# Reshaping an antibody against CyaY

The surface this antibody covers is a face of strands, bordered by loops and a short helical stretch, on the iron-sulfur cluster assembly protein CyaY from Pseudomonadota. The structures and binding effects described here are a computer model's plausible estimates, and none has been measured.

Target sequence: MDDDEFRRLSTAVLDAVEHQVETWFQDFDVDVEGARNGSMLTLTFVDGPVLINTQPPLHELWVAARGAGYHYRRSDGDRWRDTRTDEELSETLSRLCSELASTPLSVEIP

Starting antibody, heavy-chain and light-chain variable domains: VH: QVQLQQSGPELVRPGVSVKISCKGSGYDFILSENHWVKQSHAESLEWIGVIMPIFKKINYNQKFKDKATMTVDISSSTAYLELARLTSEDSAIYYCARTKIGLPESLYWGQGTLVTVSS VL: DIVMTQTPKFLLVSAGDKVTITCKASQSVFKDVTWYQQKPGQSPKLLIYYAAYRHTGVPDRFTGSGYGTDFTFTISTVQAEDLAVYFCQQTLQPPRTFGGGTKVEIK

Residues are numbered sequentially along each chain. Each trial makes one or two swaps in the best design so far, called the parent, and is compared with it.

## Light-chain tyrosine 50 to serine

What happens when light-chain tyrosine 50, in CDR-L2, becomes serine? The swap is predicted to boost binding greatly, and it is kept. Tyrosine lay against the target's Leu58, Trp62 and His71, hydrogen-bonding to the histidine. Serine only grazes Leu58 and Trp62, while light-chain Lys31 gains a hydrogen bond to His71. Removing the ring may make room for a better fit.

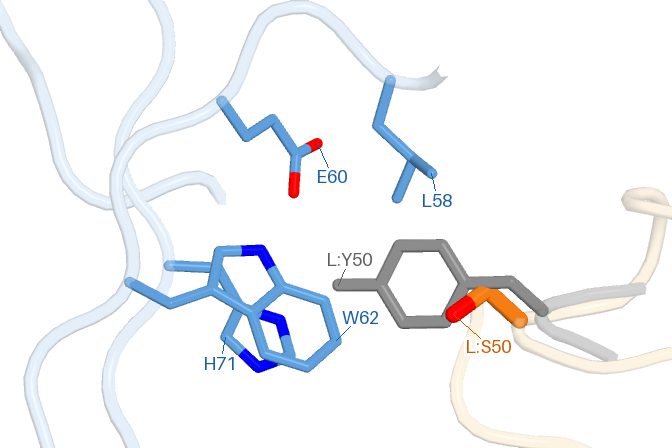
Light-chain tyrosine 50 (gray, old) to serine (orange, new), with target Leu58, Glu60, Trp62 and His71 in blue. Throughout, dashed lines are the polar contacts of just the one model drawn; the discussion ignores those that don't recur across predictions.

## Light-chain tyrosine 53 to phenylalanine

How does changing light-chain tyrosine 53, in the same loop, to phenylalanine fare? Predicted affinity is about the same, so the parent stays. Both rings rest on the target's Pro57 and Leu58, suggesting that the hydroxyl adds little.

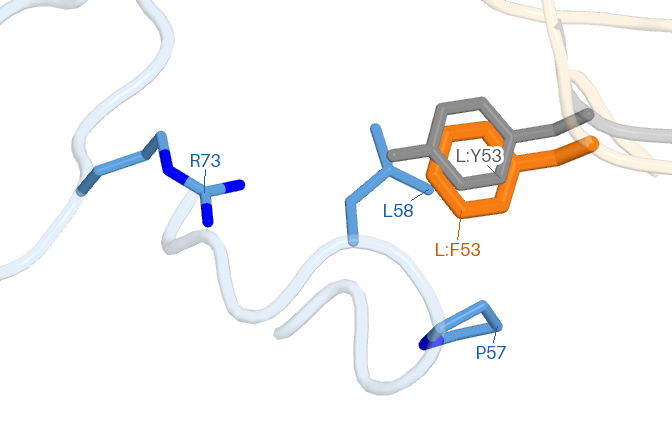
Light-chain tyrosine 53 to phenylalanine, near target Pro57, Leu58 and Arg73.

## Heavy-chain methionine 52 to phenylalanine, light-chain tyrosine 49 to glutamate

What if heavy-chain methionine 52 becomes phenylalanine and light-chain tyrosine 49 becomes glutamate? The pair is predicted to diminish binding sharply. In the parent, the CDR-H2 methionine meets the target's Gly67, and the framework tyrosine brushes Pro57 and Leu58. The variant cannot be placed reliably, and either a rigid ring or a charge beside nonpolar residues could be responsible.

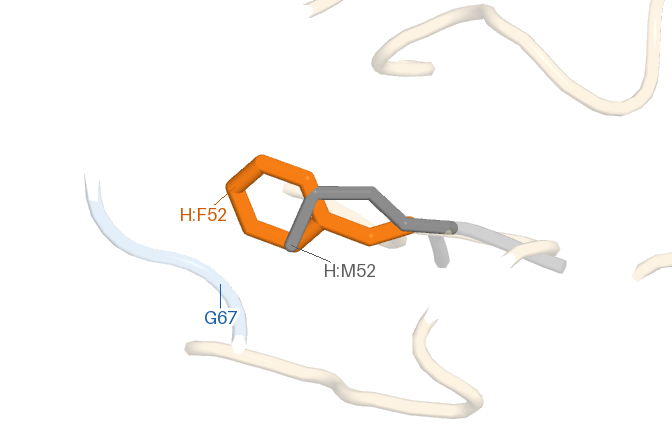
Heavy-chain methionine 52 to phenylalanine, beside target Gly67.

## Light-chain phenylalanine 30 to valine

What follows from swapping light-chain phenylalanine 30, in CDR-L1, for valine? Predicted affinity is far lower. Phenylalanine lies against the target's Arg84, and aromatic faces suit arginine's flat, charged end. Valine offers no such face, a possible explanation, though its pose is uncertain.

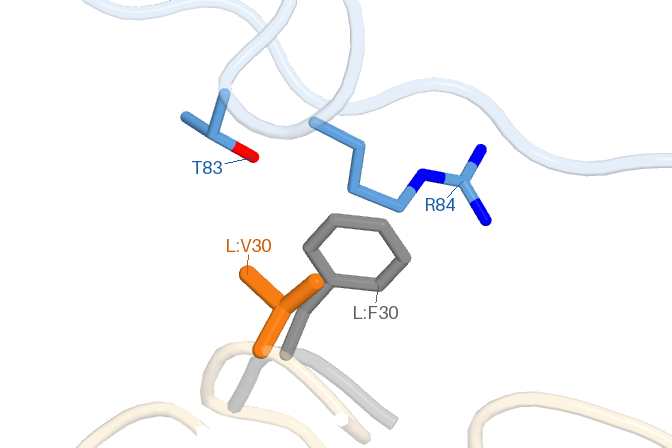
Light-chain phenylalanine 30 to valine, near target Thr83 and Arg84.

## Heavy-chain lysine 100 to phenylalanine, light-chain aspartate 32 to tyrosine

Where do we land with heavy-chain lysine 100 to phenylalanine and light-chain aspartate 32 to tyrosine? This variant is predicted to bind much more weakly. The CDR-H3 lysine only skims the target's Met40, whereas the CDR-L1 aspartate forms a salt bridge with Arg84. Losing that charge pair is a plausible cause, but two swaps and an unreliable pose leave the matter open.

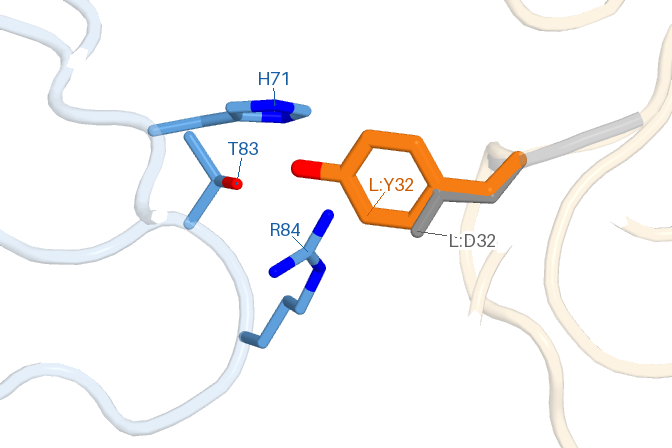
Light-chain aspartate 32 to tyrosine, laid onto the parent's pose near target His71, Thr83 and Arg84.

## Heavy-chain phenylalanine 55 to leucine

What does leucine do in place of heavy-chain phenylalanine 55, in CDR-H2? It is predicted to diminish binding severely. The ring spans the target's Pro49, Leu51 and the stretch from Ala64 to Gly67. No dependable pose emerges with leucine, so being hydrophobic appears insufficient here.

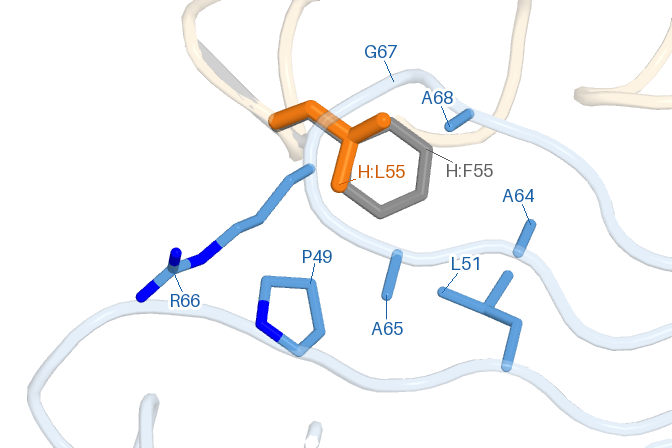
Heavy-chain phenylalanine 55 to leucine, laid onto the parent's pose near target Pro49, Leu51 and Ala64 to Ala68.

## Heavy-chain isoleucine 54 to leucine

And next door, what comes of heavy-chain isoleucine 54 to leucine? Predicted affinity is much lower. Isoleucine rests on the target's Pro49. Leucine reaches both Pro49 and Leu51, and heavy-chain Lys100 settles against Met40. These added contacts do not explain the loss.

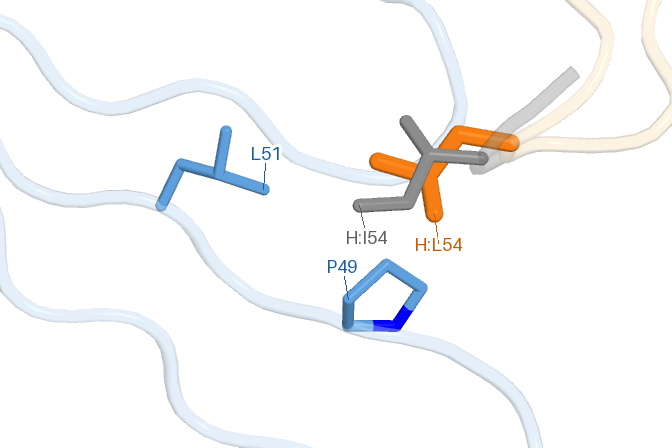
Heavy-chain isoleucine 54 to leucine, beside target Pro49 and Leu51.

## Light-chain tyrosine 53 to asparagine

Suppose light-chain tyrosine 53 becomes asparagine: what then? The antibody is predicted to bind far more weakly, and its placement becomes uncertain. Tyrosine covers the target's Pro57 and Leu58, as phenylalanine does. A small polar amide is probably a poor substitute on that greasy surface.

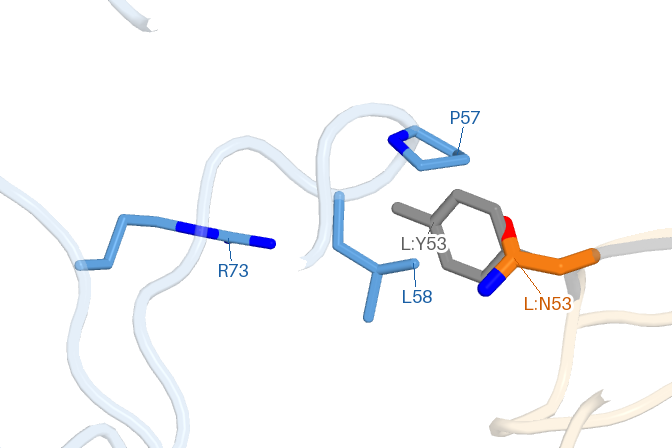
Light-chain tyrosine 53 to asparagine, laid onto the parent's pose near target Pro57, Leu58 and Arg73.

## Heavy-chain phenylalanine 55 to asparagine

How does the antibody respond to heavy-chain phenylalanine 55 to asparagine? Again predicted affinity is far lower, with no trustworthy pose. Asparagine is both smaller and more polar, and presumably cannot replace the ring over the target's Pro49, Leu51 and Ala64.

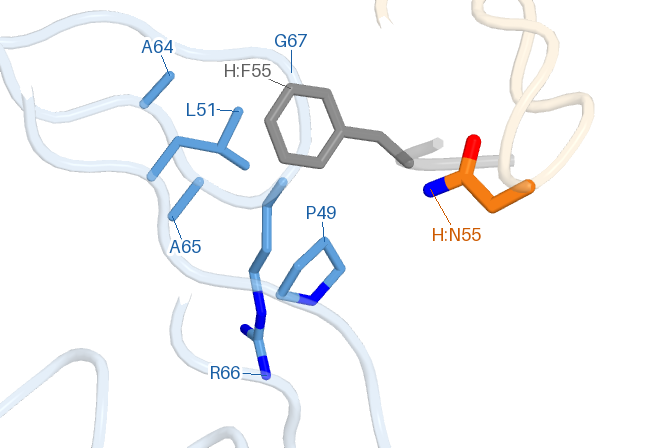
Heavy-chain phenylalanine 55 to asparagine, laid onto the parent's pose near target Pro49, Leu51 and Ala64 to Gly67.

## Heavy-chain isoleucine 54 to tyrosine, light-chain phenylalanine 30 to glutamate

What about heavy-chain isoleucine 54 to tyrosine with light-chain phenylalanine 30 to glutamate? Together they are predicted to diminish binding greatly. The original residues meet the target's Pro49 and Arg84, respectively, and the new arrangement is unresolved. Glutamate could in principle pair with arginine, but each position has already proved sensitive alone, so neither swap can be singled out.

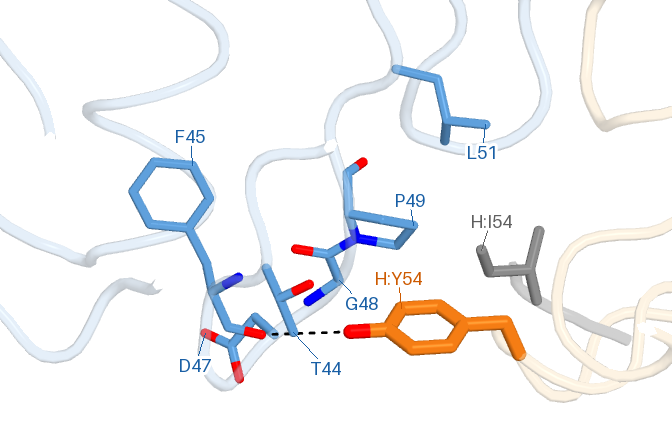
Heavy-chain isoleucine 54 to tyrosine, near target Thr44, Phe45, Pro49 and Leu51.

## Heavy-chain glycine 102 to leucine, light-chain tyrosine 53 to phenylalanine

What results from heavy-chain glycine 102 to leucine with light-chain tyrosine 53 to phenylalanine? The variant is predicted to bind much more tightly and becomes the parent. Glycine, in CDR-H3, made backbone hydrogen bonds to the target's Asn53 and Gln55. Leucine keeps the bond to Gln55 and nestles among Leu51, Ile52, Asn53, Trp62, Val63 and Ala64, while heavy-chain Ile54 gains contact with Leu51.

The phenylalanine still covers the target's Pro57 and Leu58, and that swap alone made little difference. The gain therefore probably comes from leucine burying a largely nonpolar surface that glycine left uncovered.

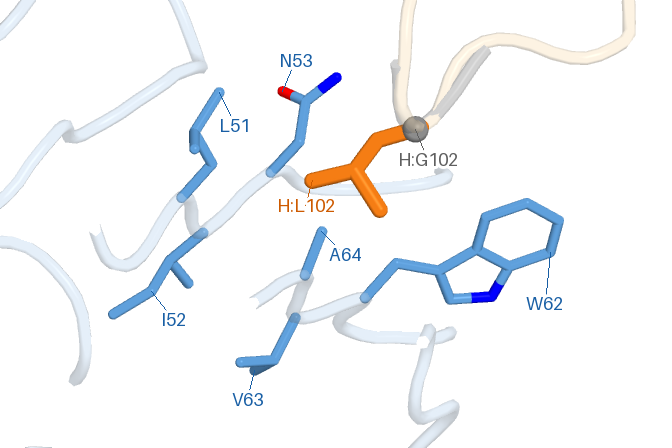
Heavy-chain glycine 102 to leucine, among target Leu51 to Asn53 and Trp62 to Ala64.

## Heavy-chain leucine 102 to glycine, light-chain leucine 92 to methionine

What happens if heavy-chain leucine 102 returns to glycine while light-chain leucine 92 becomes methionine? Predicted affinity is lower. Glycine recovers the backbone bond to the target's Asn53 but gives up the side-chain packing, and heavy-chain Ile54 loses Leu51. In CDR-L3, methionine only brushes Arg84, which leucine lay against. This fits a role for Leu102, though both swaps may contribute.

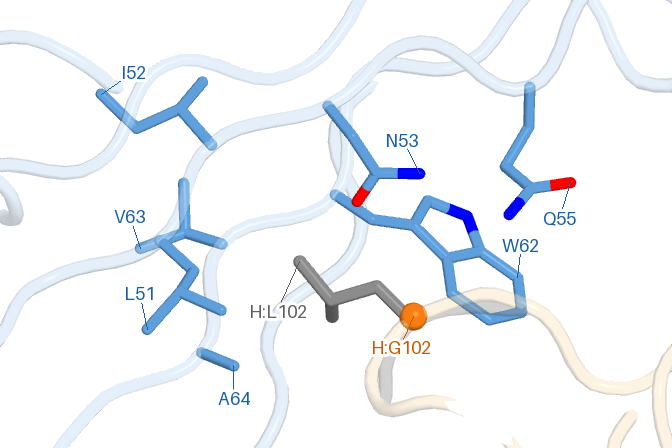
Heavy-chain leucine 102 to glycine, near target Leu51 to Asn53, Gln55 and Trp62 to Ala64.

## Light-chain phenylalanine 30 to tyrosine

What is the effect of light-chain phenylalanine 30 to tyrosine? Predicted binding hardly changes, and phenylalanine stays. Either ring sits against the target's Arg84. Set beside the valine result, this suggests that the aromatic face is what counts.

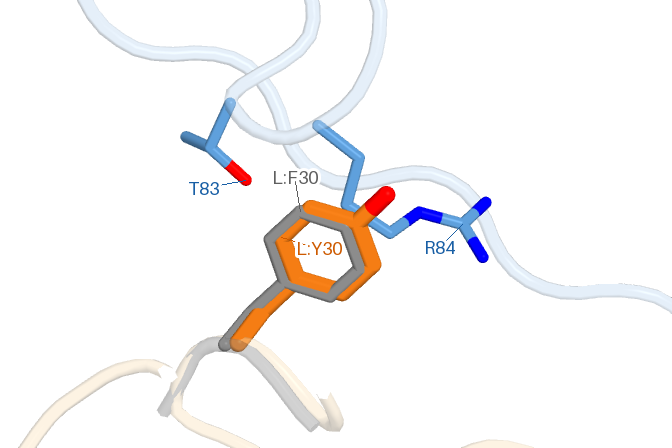
Light-chain phenylalanine 30 to tyrosine, near target Thr83 and Arg84.

## Heavy-chain phenylalanine 55 to isoleucine

Where does heavy-chain phenylalanine 55 to isoleucine take us? The variant is predicted to bind far more weakly. Of the broad target patch under the ring, isoleucine retains only Pro49. Heavy-chain Ile54 loses its own contact with Pro49, and heavy-chain Lys57 now meets Gly67. A branched side chain seems unable to spread across this surface.

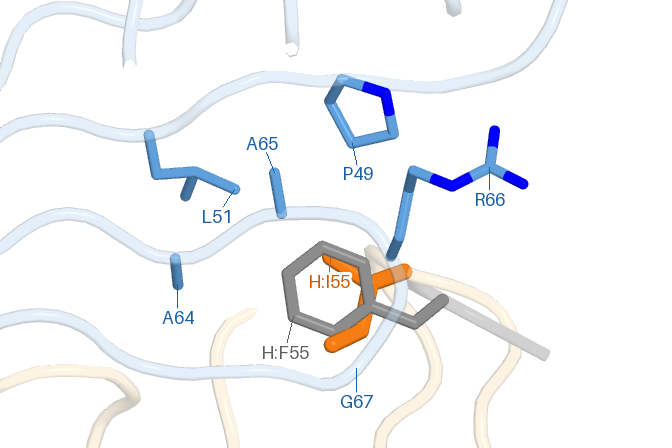
Heavy-chain phenylalanine 55 to isoleucine, near target Pro49, Leu51 and Ala64 to Gly67.

## Heavy-chain leucine 103 to valine

What comes of heavy-chain leucine 103 to valine, in CDR-H3? It is predicted to boost binding and is carried forward. Leucine only skims the target's Asn53 and Gln55, and valine is just as light on these and Met40. However, neighboring heavy-chain Leu102 gains a backbone hydrogen bond to Asn53. The shorter side chain may help the loop settle against the strand.

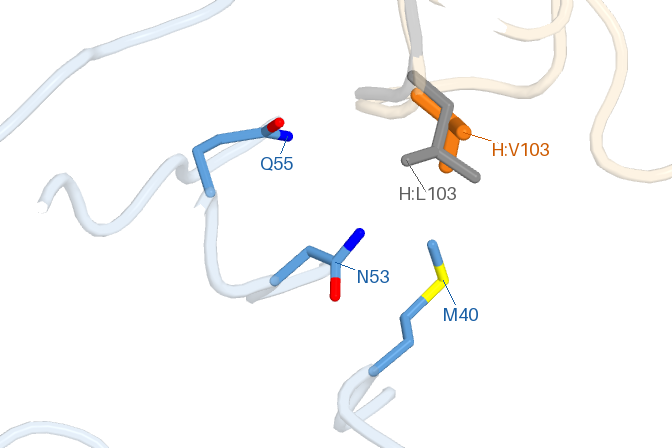
Heavy-chain leucine 103 to valine, near target Met40, Asn53 and Gln55.

## Heavy-chain proline 104 to asparagine, light-chain leucine 92 to glutamate

How do heavy-chain proline 104 to asparagine and light-chain leucine 92 to glutamate fare together? The variant is predicted to bind more weakly. Asparagine, like proline, lies against the target's Trp62. Glutamate makes only glancing contact with Arg84 and forms no salt bridge to replace leucine's packing. That loss, or a more flexible CDR-H3, could be the cause.

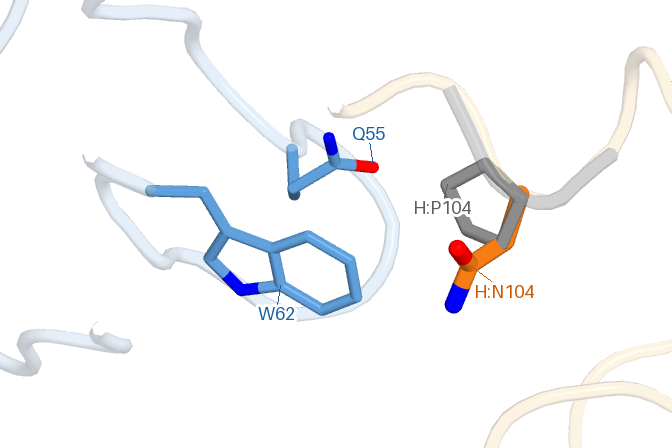
Heavy-chain proline 104 to asparagine, near target Gln55 and Trp62.

## Heavy-chain phenylalanine 55 to glutamine

What does heavy-chain phenylalanine 55 to glutamine bring? Predicted affinity is much lower. Glutamine trades the ring's broad packing for a hydrogen bond to the backbone of the target's Gly67. Heavy-chain Lys57 takes over from Met52 against Gly67, and heavy-chain Ile101 reaches the target's Leu51 and Ala64. These new contacts apparently cannot make up for the ring.

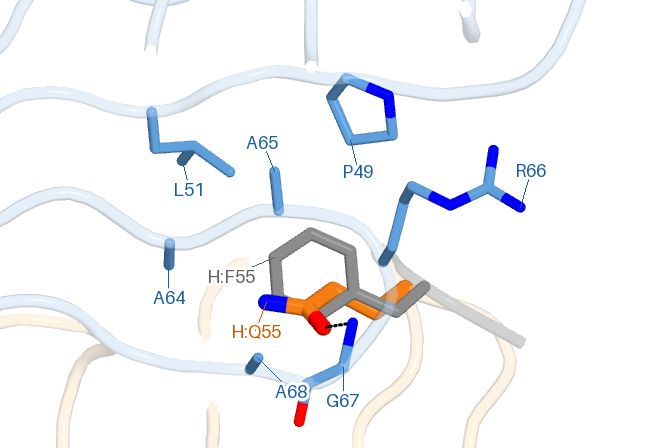
Heavy-chain phenylalanine 55 to glutamine, near target Pro49, Leu51 and Ala64 to Ala68.

## Light-chain phenylalanine 53 to tyrosine

What if light-chain phenylalanine 53 goes back to tyrosine? Predicted affinity is essentially unchanged, so the parent stands. Both rings cover the target's Pro57 and Leu58, which supports crediting Leu102 for the earlier joint gain.

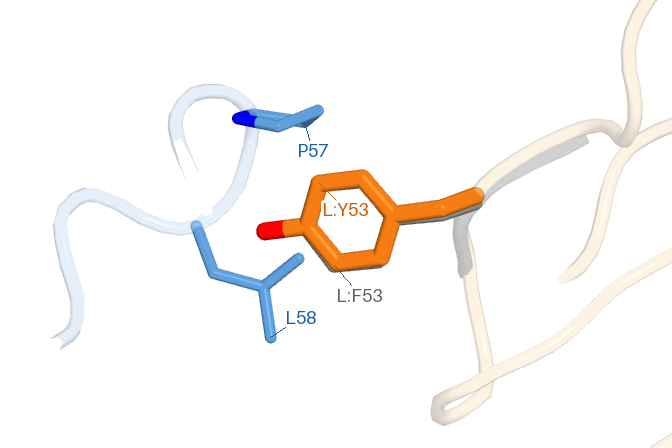
Light-chain phenylalanine 53 to tyrosine, beside target Pro57 and Leu58.

## The resulting design and what CyaY asks of it

The best design carries light-chain Ser50 and Phe53 with heavy-chain Leu102 and Val103. It is predicted to bind far more tightly than the starting antibody, and its interface is modelled with confidence.

Final sequence: VH: QVQLQQSGPELVRPGVSVKISCKGSGYDFILSENHWVKQSHAESLEWIGVIMPIFKKINYNQKFKDKATMTVDISSSTAYLELARLTSEDSAIYYCARTKILVPESLYWGQGTLVTVSS VL: DIVMTQTPKFLLVSAGDKVTITCKASQSVFKDVTWYQQKPGQSPKLLIYSAAFRHTGVPDRFTGSGYGTDFTFTISTVQAEDLAVYFCQQTLQPPRTFGGGTKVEIK

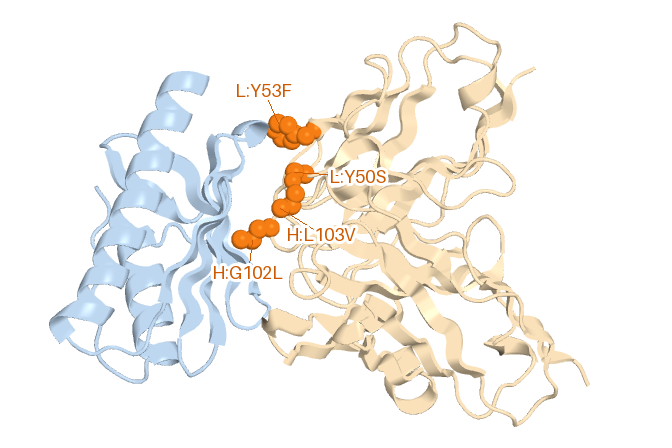
The final complex, with CyaY in pale blue, the antibody in pale orange and side chains that differ from the start as orange spheres.

On the target's strands, the predictions favor hydrophobic cover of a particular shape. Heavy-chain Phe55 spreads from the target's Pro49 and Leu51 to Gly67, with heavy-chain Ile54 alongside. Heavy-chain Leu102 fits between the target's Leu51 and Trp62 while its backbone bonds to Asn53 and Gln55, and valine is preferred to leucine at heavy-chain 103.

Around the edges, they favor phenylalanine or tyrosine at light-chain 53, over the target's Pro57 and Leu58, and at light-chain 30, against Arg84. A small serine suits light-chain 50, where its neighbor Lys31 can reach the target's Glu60 and His71. Light-chain Asp32 and Leu92 at the target's Arg84, and heavy-chain Met52 and Pro104, seem worth keeping, although they were changed only in paired swaps.

The predictions argue against replacing the rings at heavy-chain 55 or light-chain 30 and 53 with aliphatic or polar side chains, and against assuming that even isoleucine and leucine are interchangeable at heavy-chain 54.